A binder for this site on the RNA 2',3'-cyclic phosphodiesterase of a Candidatus Bathyarchaeota archaeon faces a mixed chemical problem: the largely helical surface sets positive and negative charges right beside hydrophobic side chains. Our binder is a nanobody, numbered sequentially along its chain. All structures and effects on binding here come from computation, not experiment.

Target: MEDVLRVFLAVDFPDGDAKRRVIKVQESLFETDADIKPVEPENLHITLRFLGEIEKDLVERVKVELTKISFQPFNVLFEGVGVFPDLKRINVVWIGIVEGNVELLDLYGKINQALARCGLPPERRGFSPHLTIARVRSRKNIEKLSRRVVELRDVKVGGFVVDSFKLKKSTLTPRGPIYNTLLEVPALK

Starting nanobody: QVQLVESGGGLVQAGGSLRLSCAASRSTLKILLMGWYRQAPGKQRELVADIFSRGATLYADSVKGRFTIARDNAKNTAYLQMNSLKPEDTAVYYCNAELGGLDSIQLWGQGTQVTVSS

Folding the sequences together gives this model.
């Protein structure tokens, strides 16, 4: 039987003042009584690349190639609530990144080169880094949610220093996803 | 006017436990979060723990695994269980509450002395 893992590459959101502000934004969304599922504080992250379900043997080869990546630490700053796909059909609520986008794009490029050496094709979509903070489960009170998103379009939540990225596995449970770190790749000191 | 009533401090031997309590008086505004900061002599006030109305928690690294914060939304009360206390935990502990949303009103308690003897 083939063993597969559901894996992705991410920068984890550390505890601190910025995460405190993210949780306040999530609480503001709940005030609308919209039917939303917040991303748990321990699960907040910037997705660099989603790999899907891949075989454990490939995961091990990916880990080897990822350890070869070098990058300098850099700051990210978060500002502004947005949605996917649009305000009329909100499925995902996120906070945007206003500093660190160039550095994230560079890291994404290095990751894609490493994954190509493992036979994983490059993504066809563009890289649009963001912080997902909630997912919508139904259309309940969606108009109130939409208005709240507009009110929060300029909210500032601060940021942090990116000093590592991780390969993580995702396991679905009845209480939501659990993420485990399979590899951490630190930035250069 | 909303007031924070703190209790539970005192003197304890290293390795011991204390439980702090902070109750908010009547409020028409939602209490978004409650928590504790502490200030040791000669140091800046630092976050110890926060708990939000829906149960999310944050802890300072120095207290993770030893301190647990909980809240009773019906009583507008937060509790800080402090276990495995160390002399470095000696400080004045200030209850903090934030009312409302992102334009929150911050409230501070008078502070409770916690002293951990070696």
């Amino acid at each position: 039987m083939e063993d597969v893992l559901r894996v992705f590459l991410a920068v984890d959101f550390p505890d601190g003042d910025a995460k405190r502000r993210v949780i306040k934004v999530q609480e503001s969304l709940f005030e609308t009584d919209a039917d939303i599922k917040p991303v748990e504080p321990e699960n907040l992250h910037i997705t660099l690349r989603f790999l899907g379900e891949i075989e454990k043997d490939l995961v091990e080869r990916v880990k080897v190639e990822l350890t070869k990546i070098s990058f300098q630490p850099f700051n990210v700053l978060f500002e502004g609530v947005g949605v996917f796909p649009d305000l009329k059909r909100i499925n995902v609520v996120w906070i945007g990144i206003v500093e660190g986008n160039v550095e994230l794009l560079d890291l994404y490029g290095k990751i894609n080169q490493a994954l190509a050496r493992c036979g994983l094709p490059p993504e066809r979509r563009g890289f649009s880094p963001h912080l997902t903070i909630a997912r919508v489960r139904s259309r309940k009170n969606i108009e109130k949610l939409s208005r709240r998103v507009v009110e929060l379009r300029d909210v500032k939540v601060g940021g942090f220093v990116v000093d590592s990225f991780k390969l993580k596995k995702s396991t679905l449970t009845p209480r939501g996803p659990i993420y485990n770190t399979l590899l951490e790749v630190p930035a250069l000191k | 006017q909303v007031q924070l009533v703190e209790s539970g401090g005192g003197l304890v031997q290293a390795g011991g436990s204390l439980r702090l309590s902070c109750a908010a008086s009547r409020s028409t505004l939602k209490i978004l979060l409650m928590g504790w900061y502490r200030q040791a002599p000669g140091k800046q006030r630092e976050l110890v723990a926060d708990i939000f109305s829906r149960g999310a928690t944050l802890y300072a690294d120095s207290v993770k695994g030893r301190f647990t914060i909980a809240r009773d939304n019906a009583k507008n009360t937060a509790y800080l269980q402090m276990n495995s206390l160390k002399p470095e935990d000696t400080a004045v502990y200030y209850c903090n509450a934030e009312l409302g949303g992102l334009d929150s009103i911050q409230l501070w308690g008078q502070g409770t002395q916690v002293t951990v003897s070696s």

Each mutant is made from, and compared with, the best design so far, called the working design. Edited residues always belong to the nanobody.

Gln106 in CDR3 has no steady target contact. What would you expect Gln106→Arg to do to binding, if anything?

Prediction: Probably strengthen it, so the edit is kept. Arg106 lies near the target's Arg20, a like charge, and the contacts do not explain the gain.

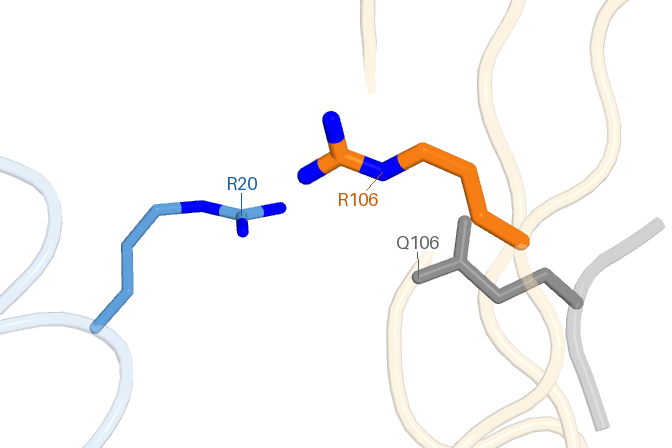
Gln106→Arg near target Arg20, with the old side chain gray, the new one orange and target residues blue. Throughout, dashed lines are the polar contacts of just the one model drawn; the discussion ignores those that don't recur across predictions.

In CDR1, Leu32 rests against the target's Lys24 and Glu27, while Leu33 grazes Arg20 and Lys24. Would Leu32→Ile with Leu33→Val help or hurt the interaction?

Prediction: Help, and both carry forward. Their contacts stay the same, but the nanobody's Leu102 gains a backbone hydrogen bond to target Arg21 and packing against Val155. The β-branched pair may subtly reseat the loops.

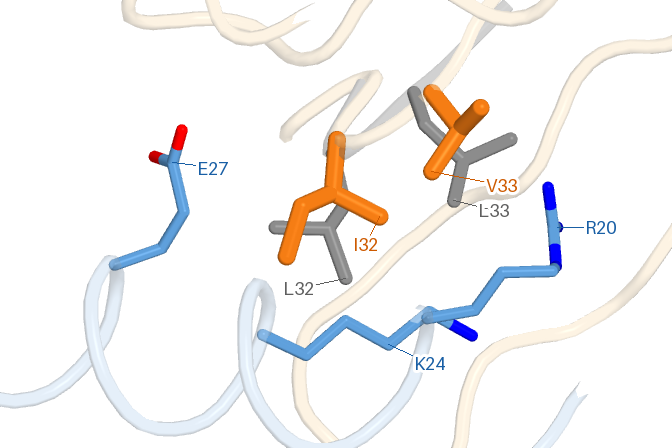
Leu32→Ile and Leu33→Val beside target Arg20, Lys24 and Glu27.

In CDR2, Asp50 forms a salt bridge with the target's Arg20, and Phe52 covers Arg20, Ile23 and Lys24. Does Asp50→Trp with Phe52→Ile weaken or strengthen binding?

Prediction: Weakens it greatly. No reliable complex emerges. Losing a charge pair, adding bulk and removing a flat ring could each contribute.

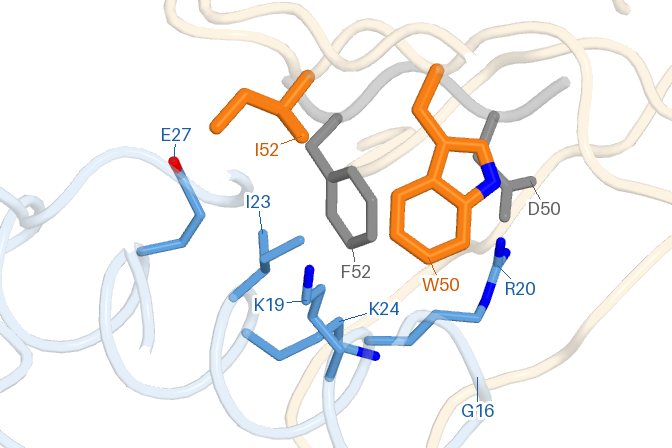
Asp50→Trp and Phe52→Ile with target Arg20, Ile23 and Lys24.

Leu102 in CDR3 nestles against the target's Lys24, Val25 and Val155, its backbone bonded to Arg21. What do you expect from Leu102→Phe?

Prediction: Probably much weaker binding. Phe102 touches all four residues but loses the hydrogen bond, suggesting that the rigid ring displaces the loop.

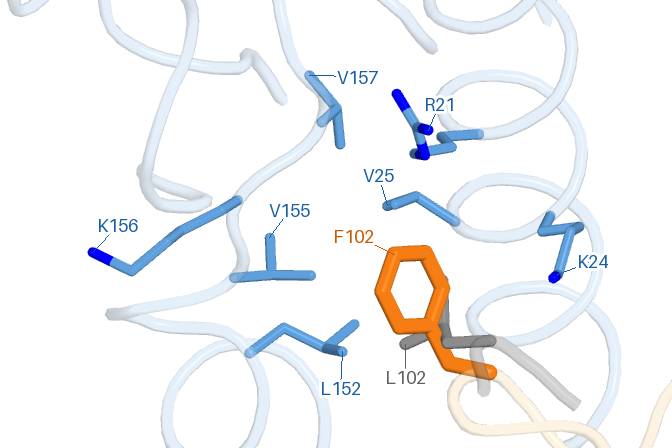
Leu102→Phe among target Arg21, Lys24, Val25 and Val155.

Leu58 in CDR2 lies against the target's Lys19, Arg20 and Ile23. Would Leu58→Trp help or hurt?

Prediction: Hurt, badly. The model cannot place the nanobody with confidence, perhaps because the indole is too large for this spot.

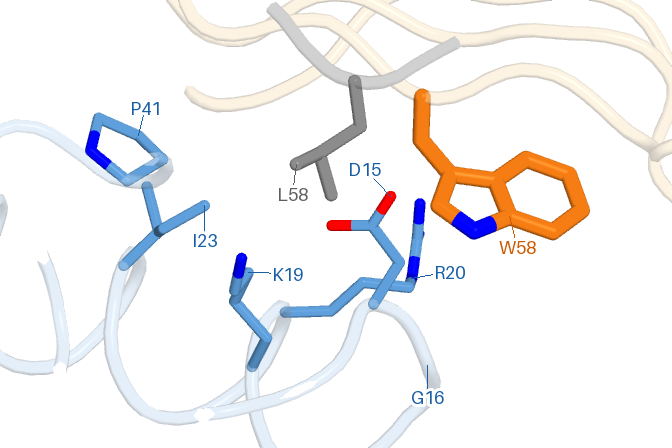
Leu58→Trp near target Lys19, Arg20 and Ile23.

Arg54 in CDR2 leans on the target's Glu27 and Phe30, with a backbone hydrogen bond to Glu27; Leu102 sits by Val25 and Val155. Does Arg54→Ser with Leu102→Ala weaken or strengthen binding?

Prediction: Weakens it sharply, leaving no dependable binding orientation. Both edits strip away packing surface, and this mutant cannot separate their effects.

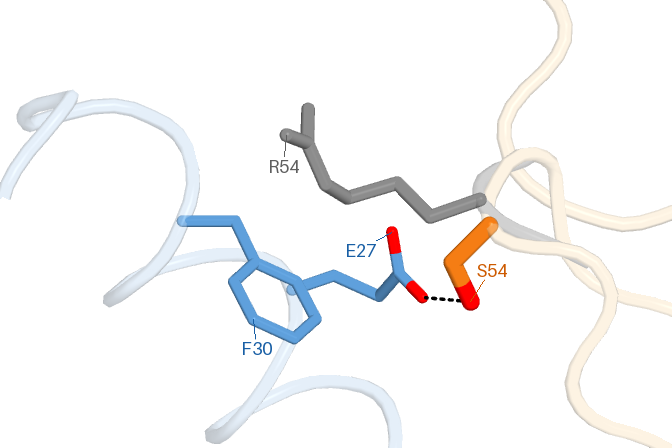
Arg54→Ser beside target Glu27 and Phe30.

Leu58 contacts the target's Lys19, Arg20 and Ile23, and Arg106 sits near Arg20. How would you expect Leu58→Pro with Arg106→Lys to affect binding?

Prediction: Probably weaken it severely. The docking becomes uncertain. Lysine preserves the charge, whereas proline can disrupt a β-strand, making it the likelier, though unproven, cause.

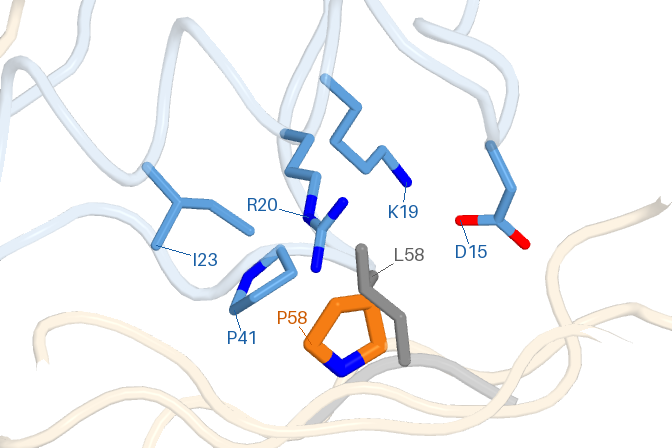
Leu58→Pro near target Lys19, Arg20 and Ile23.

Glu98 in CDR3 forms salt bridges with the target's Arg20 and Lys24, while Arg54 meets Glu27 and Phe30. Would Arg54→Tyr with Glu98→Gln help or hurt?

Prediction: Hurt considerably, with no trustworthy complex. Neutral glutamine cannot balance those basic residues, a plausible cause, although the tyrosine may also matter.

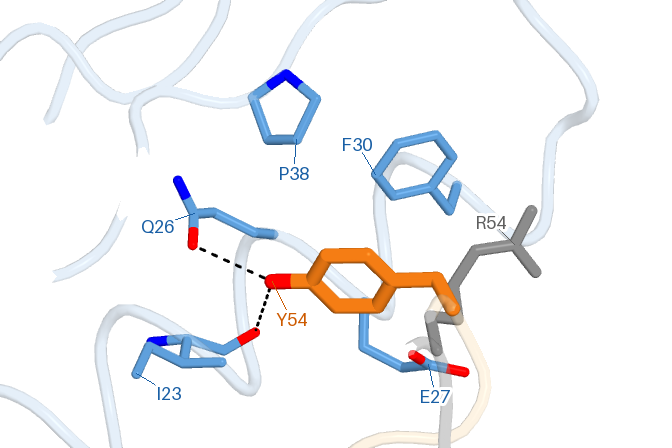
Arg54→Tyr beside target Glu27 and Phe30.

Ile32 packs against the target's Lys24 and Glu27, and Leu102 against Lys24, Val25 and Val155. Does Ile32→Asn with Leu102→Trp weaken or strengthen binding?

Prediction: Weakens it greatly. Asn32 only brushes target Glu31, and Trp102 keeps the packing without the backbone bond to Arg21. The nanobody's Lys30 also loses salt bridges to target Glu27 and Glu31. A polar replacement and an oversized ring may together shift the fit.

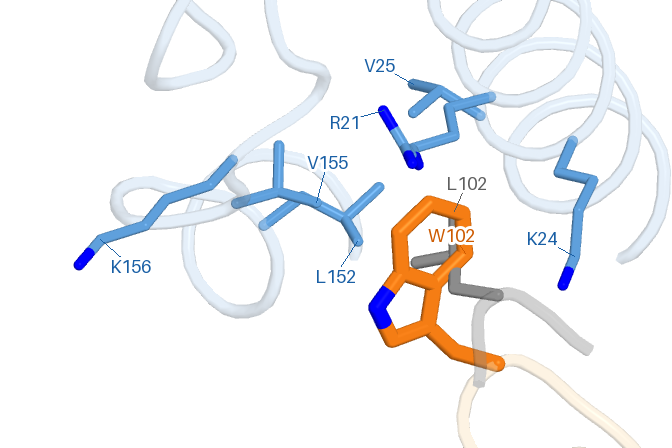
Leu102→Trp among target Arg21, Lys24, Val25 and Val155.

Ser53 in CDR2 hydrogen-bonds to the target's Glu27. What might Ser53→Tyr do to binding, if anything?

Prediction: Probably strengthen it, and Tyr53 joins the working design. It bonds to Glu27 through its backbone, while the nanobody's Lys30 loses its bridge to that glutamate. These contacts offer no clear reason for the improvement.

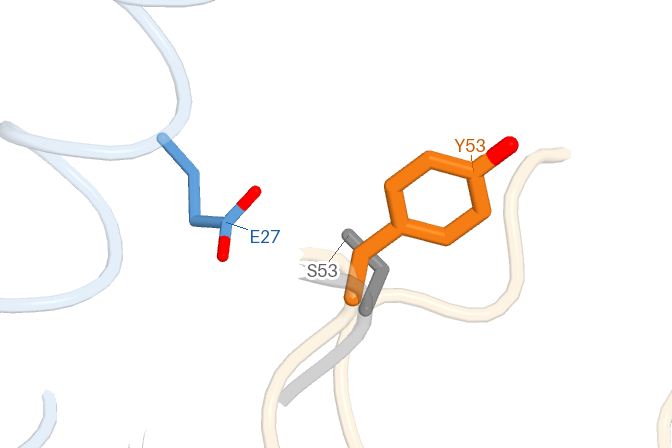
Ser53→Tyr beside target Glu27.

In CDR2, Ala56 skims the target's Ile23 and Pro41, and Leu58 now packs against Ile23 alone. Would Ala56→Gly with Leu58→Ile help or hurt?

Prediction: Hurt a great deal. Ile58 reaches target Asp15 and Lys19 as well, but Gly56 only grazes Pro41 and the nanobody's Tyr53 loses its hydrogen bond. Glycine's flexibility or isoleucine's branching may unsettle CDR2 despite the added contacts.

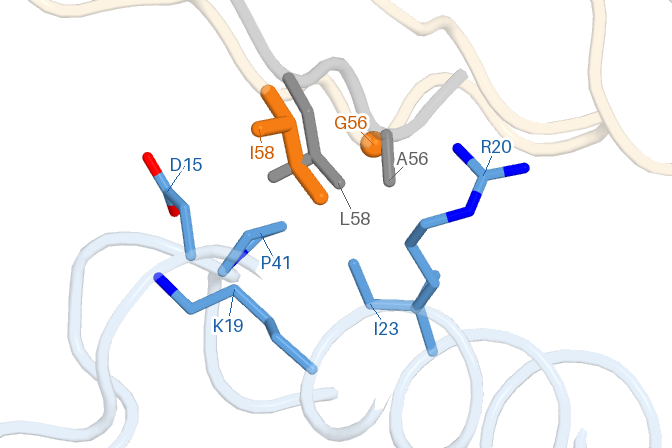
Ala56→Gly and Leu58→Ile near target Asp15, Lys19, Ile23 and Pro41.

Arg54 still lies against the target's Glu27 and Phe30. Does Arg54→Ser alone weaken or strengthen binding?

Prediction: Neither; it is about steady, and Arg54 stays. Ser54 retains the backbone bond and Phe30 contact and adds a hydrogen bond to Glu27, perhaps offsetting the one that the nanobody's Tyr53 loses. This points to Leu102→Ala as the problem in the earlier pairing, though the working design has since changed.

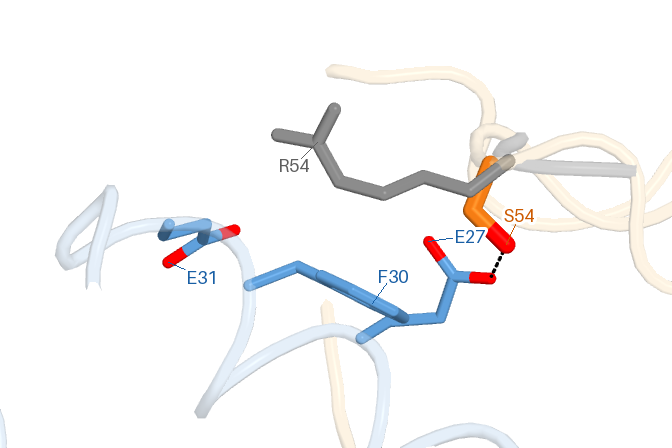
Arg54→Ser with target Glu27, Phe30 and Glu31.

Asp50 pairs with the target's Arg20. What effect would you expect from Asp50→Ala?

Prediction: Probably a large drop in binding. Ala50 makes no lasting contact, and the nanobody's Leu102 and Asp103 lose their links to target Arg21. New packing elsewhere does not compensate, so the salt bridge appears to anchor the wider interface.

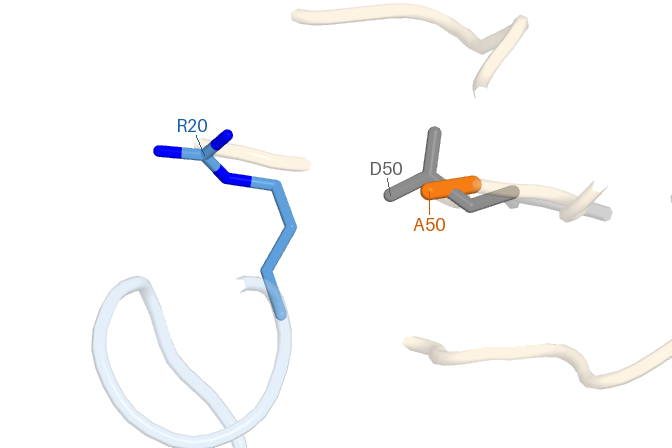
Asp50→Ala beside target Arg20.

Ile32 rests on the target's Lys24 and Glu27, and the Tyr53 backbone bonds to Glu27. Would Ile32→Phe with Tyr53→Phe help or hurt?

Prediction: Hurt substantially. Phe32 hardly reaches target Glu31, Phe53 just brushes Glu27, and CDR3 loses its polar links to Arg21. Position 32 may not accommodate a ring, but the missing hydroxyl at 53 could also count.

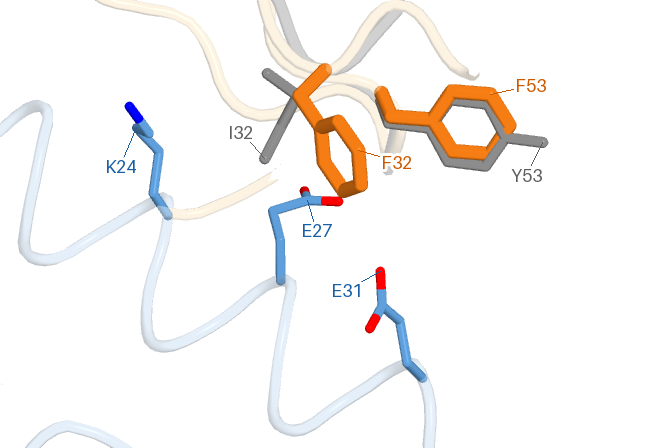
Ile32→Phe and Tyr53→Phe near target Lys24, Glu27 and Glu31.

Ala56 makes only glancing contact with the target's Ile23 and Pro41. Does Ala56→Thr weaken or strengthen binding?

Prediction: Neither, really, so Ala56 remains. Thr56 packs against both residues, while the nanobody's Tyr53 loses its backbone bond; the changes may roughly cancel.

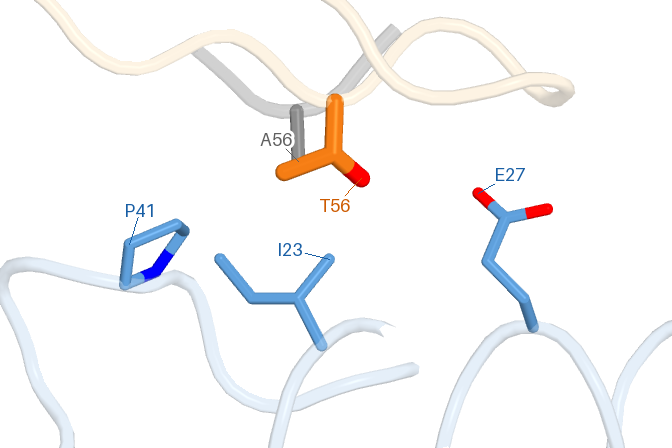
Ala56→Thr near target Ile23, Glu27 and Pro41.

Lys30 in CDR1 forms a salt bridge with the target's Glu31. How do you expect binding to respond to Lys30→Ser?

Prediction: It probably weakens, and Lys30 stays. Ser30 holds no steady contact, and the nanobody's Tyr53 loses its bond too. Short, neutral serine presumably cannot replace a long cation beside this acidic patch.

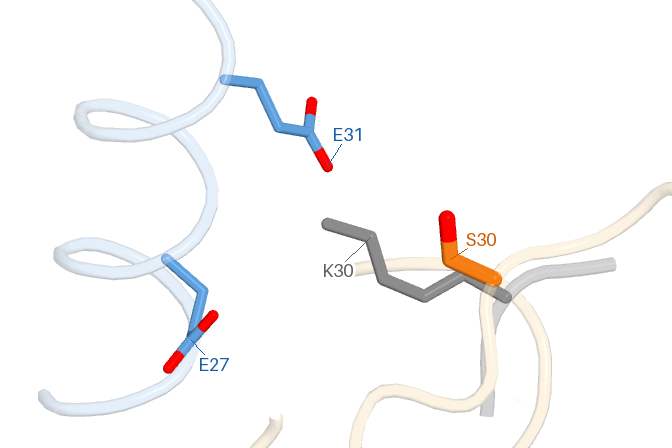
Lys30→Ser near target Glu27 and Glu31.

Phe52 covers the target's Arg20, Ile23 and Lys24, and Asp103 in CDR3 forms a salt bridge with Arg21. Would Phe52→Leu with Asp103→Tyr help or hurt?

Prediction: Hurt severely. No convincing complex forms in the model. The lost aromatic face, the lost charge pair or both could be responsible.

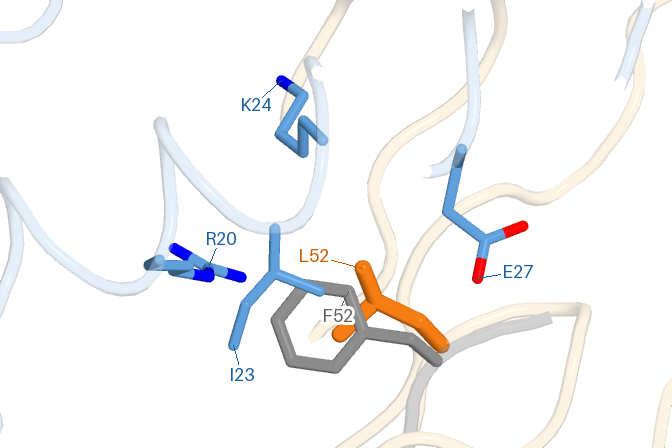
Phe52→Leu with target Arg20, Ile23 and Lys24.

The best design overall carries Gln106→Arg, Leu32→Ile, Leu33→Val and Ser53→Tyr. It is predicted to bind far better than the start, with a confidently modelled interface.

Final nanobody: QVQLVESGGGLVQAGGSLRLSCAASRSTLKIIVMGWYRQAPGKQRELVADIFYRGATLYADSVKGRFTIARDNAKNTAYLQMNSLKPEDTAVYYCNAELGGLDSIRLWGQGTQVTVSS

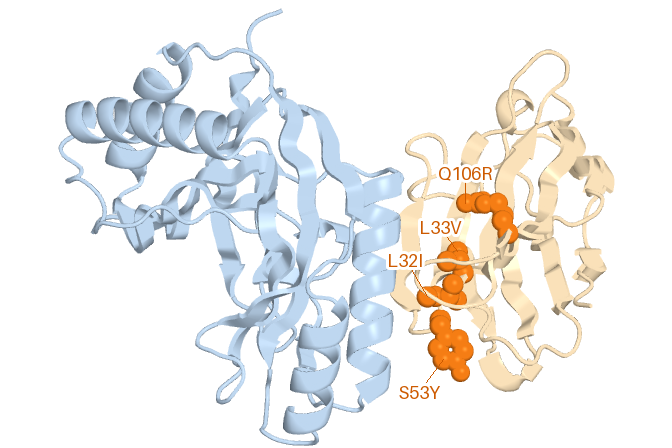
The final complex, with the target pale blue, the nanobody pale orange and side chains that differ from the start as orange spheres.

The predictions favor a binder that matches this target's charges. Acidic Asp50, Glu98 and Asp103 meet the target's Arg20, Lys24 and Arg21, while the nanobody's Lys30 and Lys64 pair with target Glu31 and Asp15. Single edits support Asp50 most strongly, followed by Lys30; Glu98 and Asp103 change only in paired edits, and Lys64 is untested.

Between the charges, the predictions favor closely fitted hydrophobic side chains on the nanobody: Ile32 against target Lys24 and Glu27, Phe52 and Leu58 over Ile23, and Leu102 against Val25 and Val155, its backbone bonded to Arg21. The nanobody's Tyr53 and Arg106 are preferred for unclear reasons, while position 54 tolerates serine and position 56 threonine. The predictions argue against neutralizing the charged anchors or putting aromatic rings at positions 58 and 102.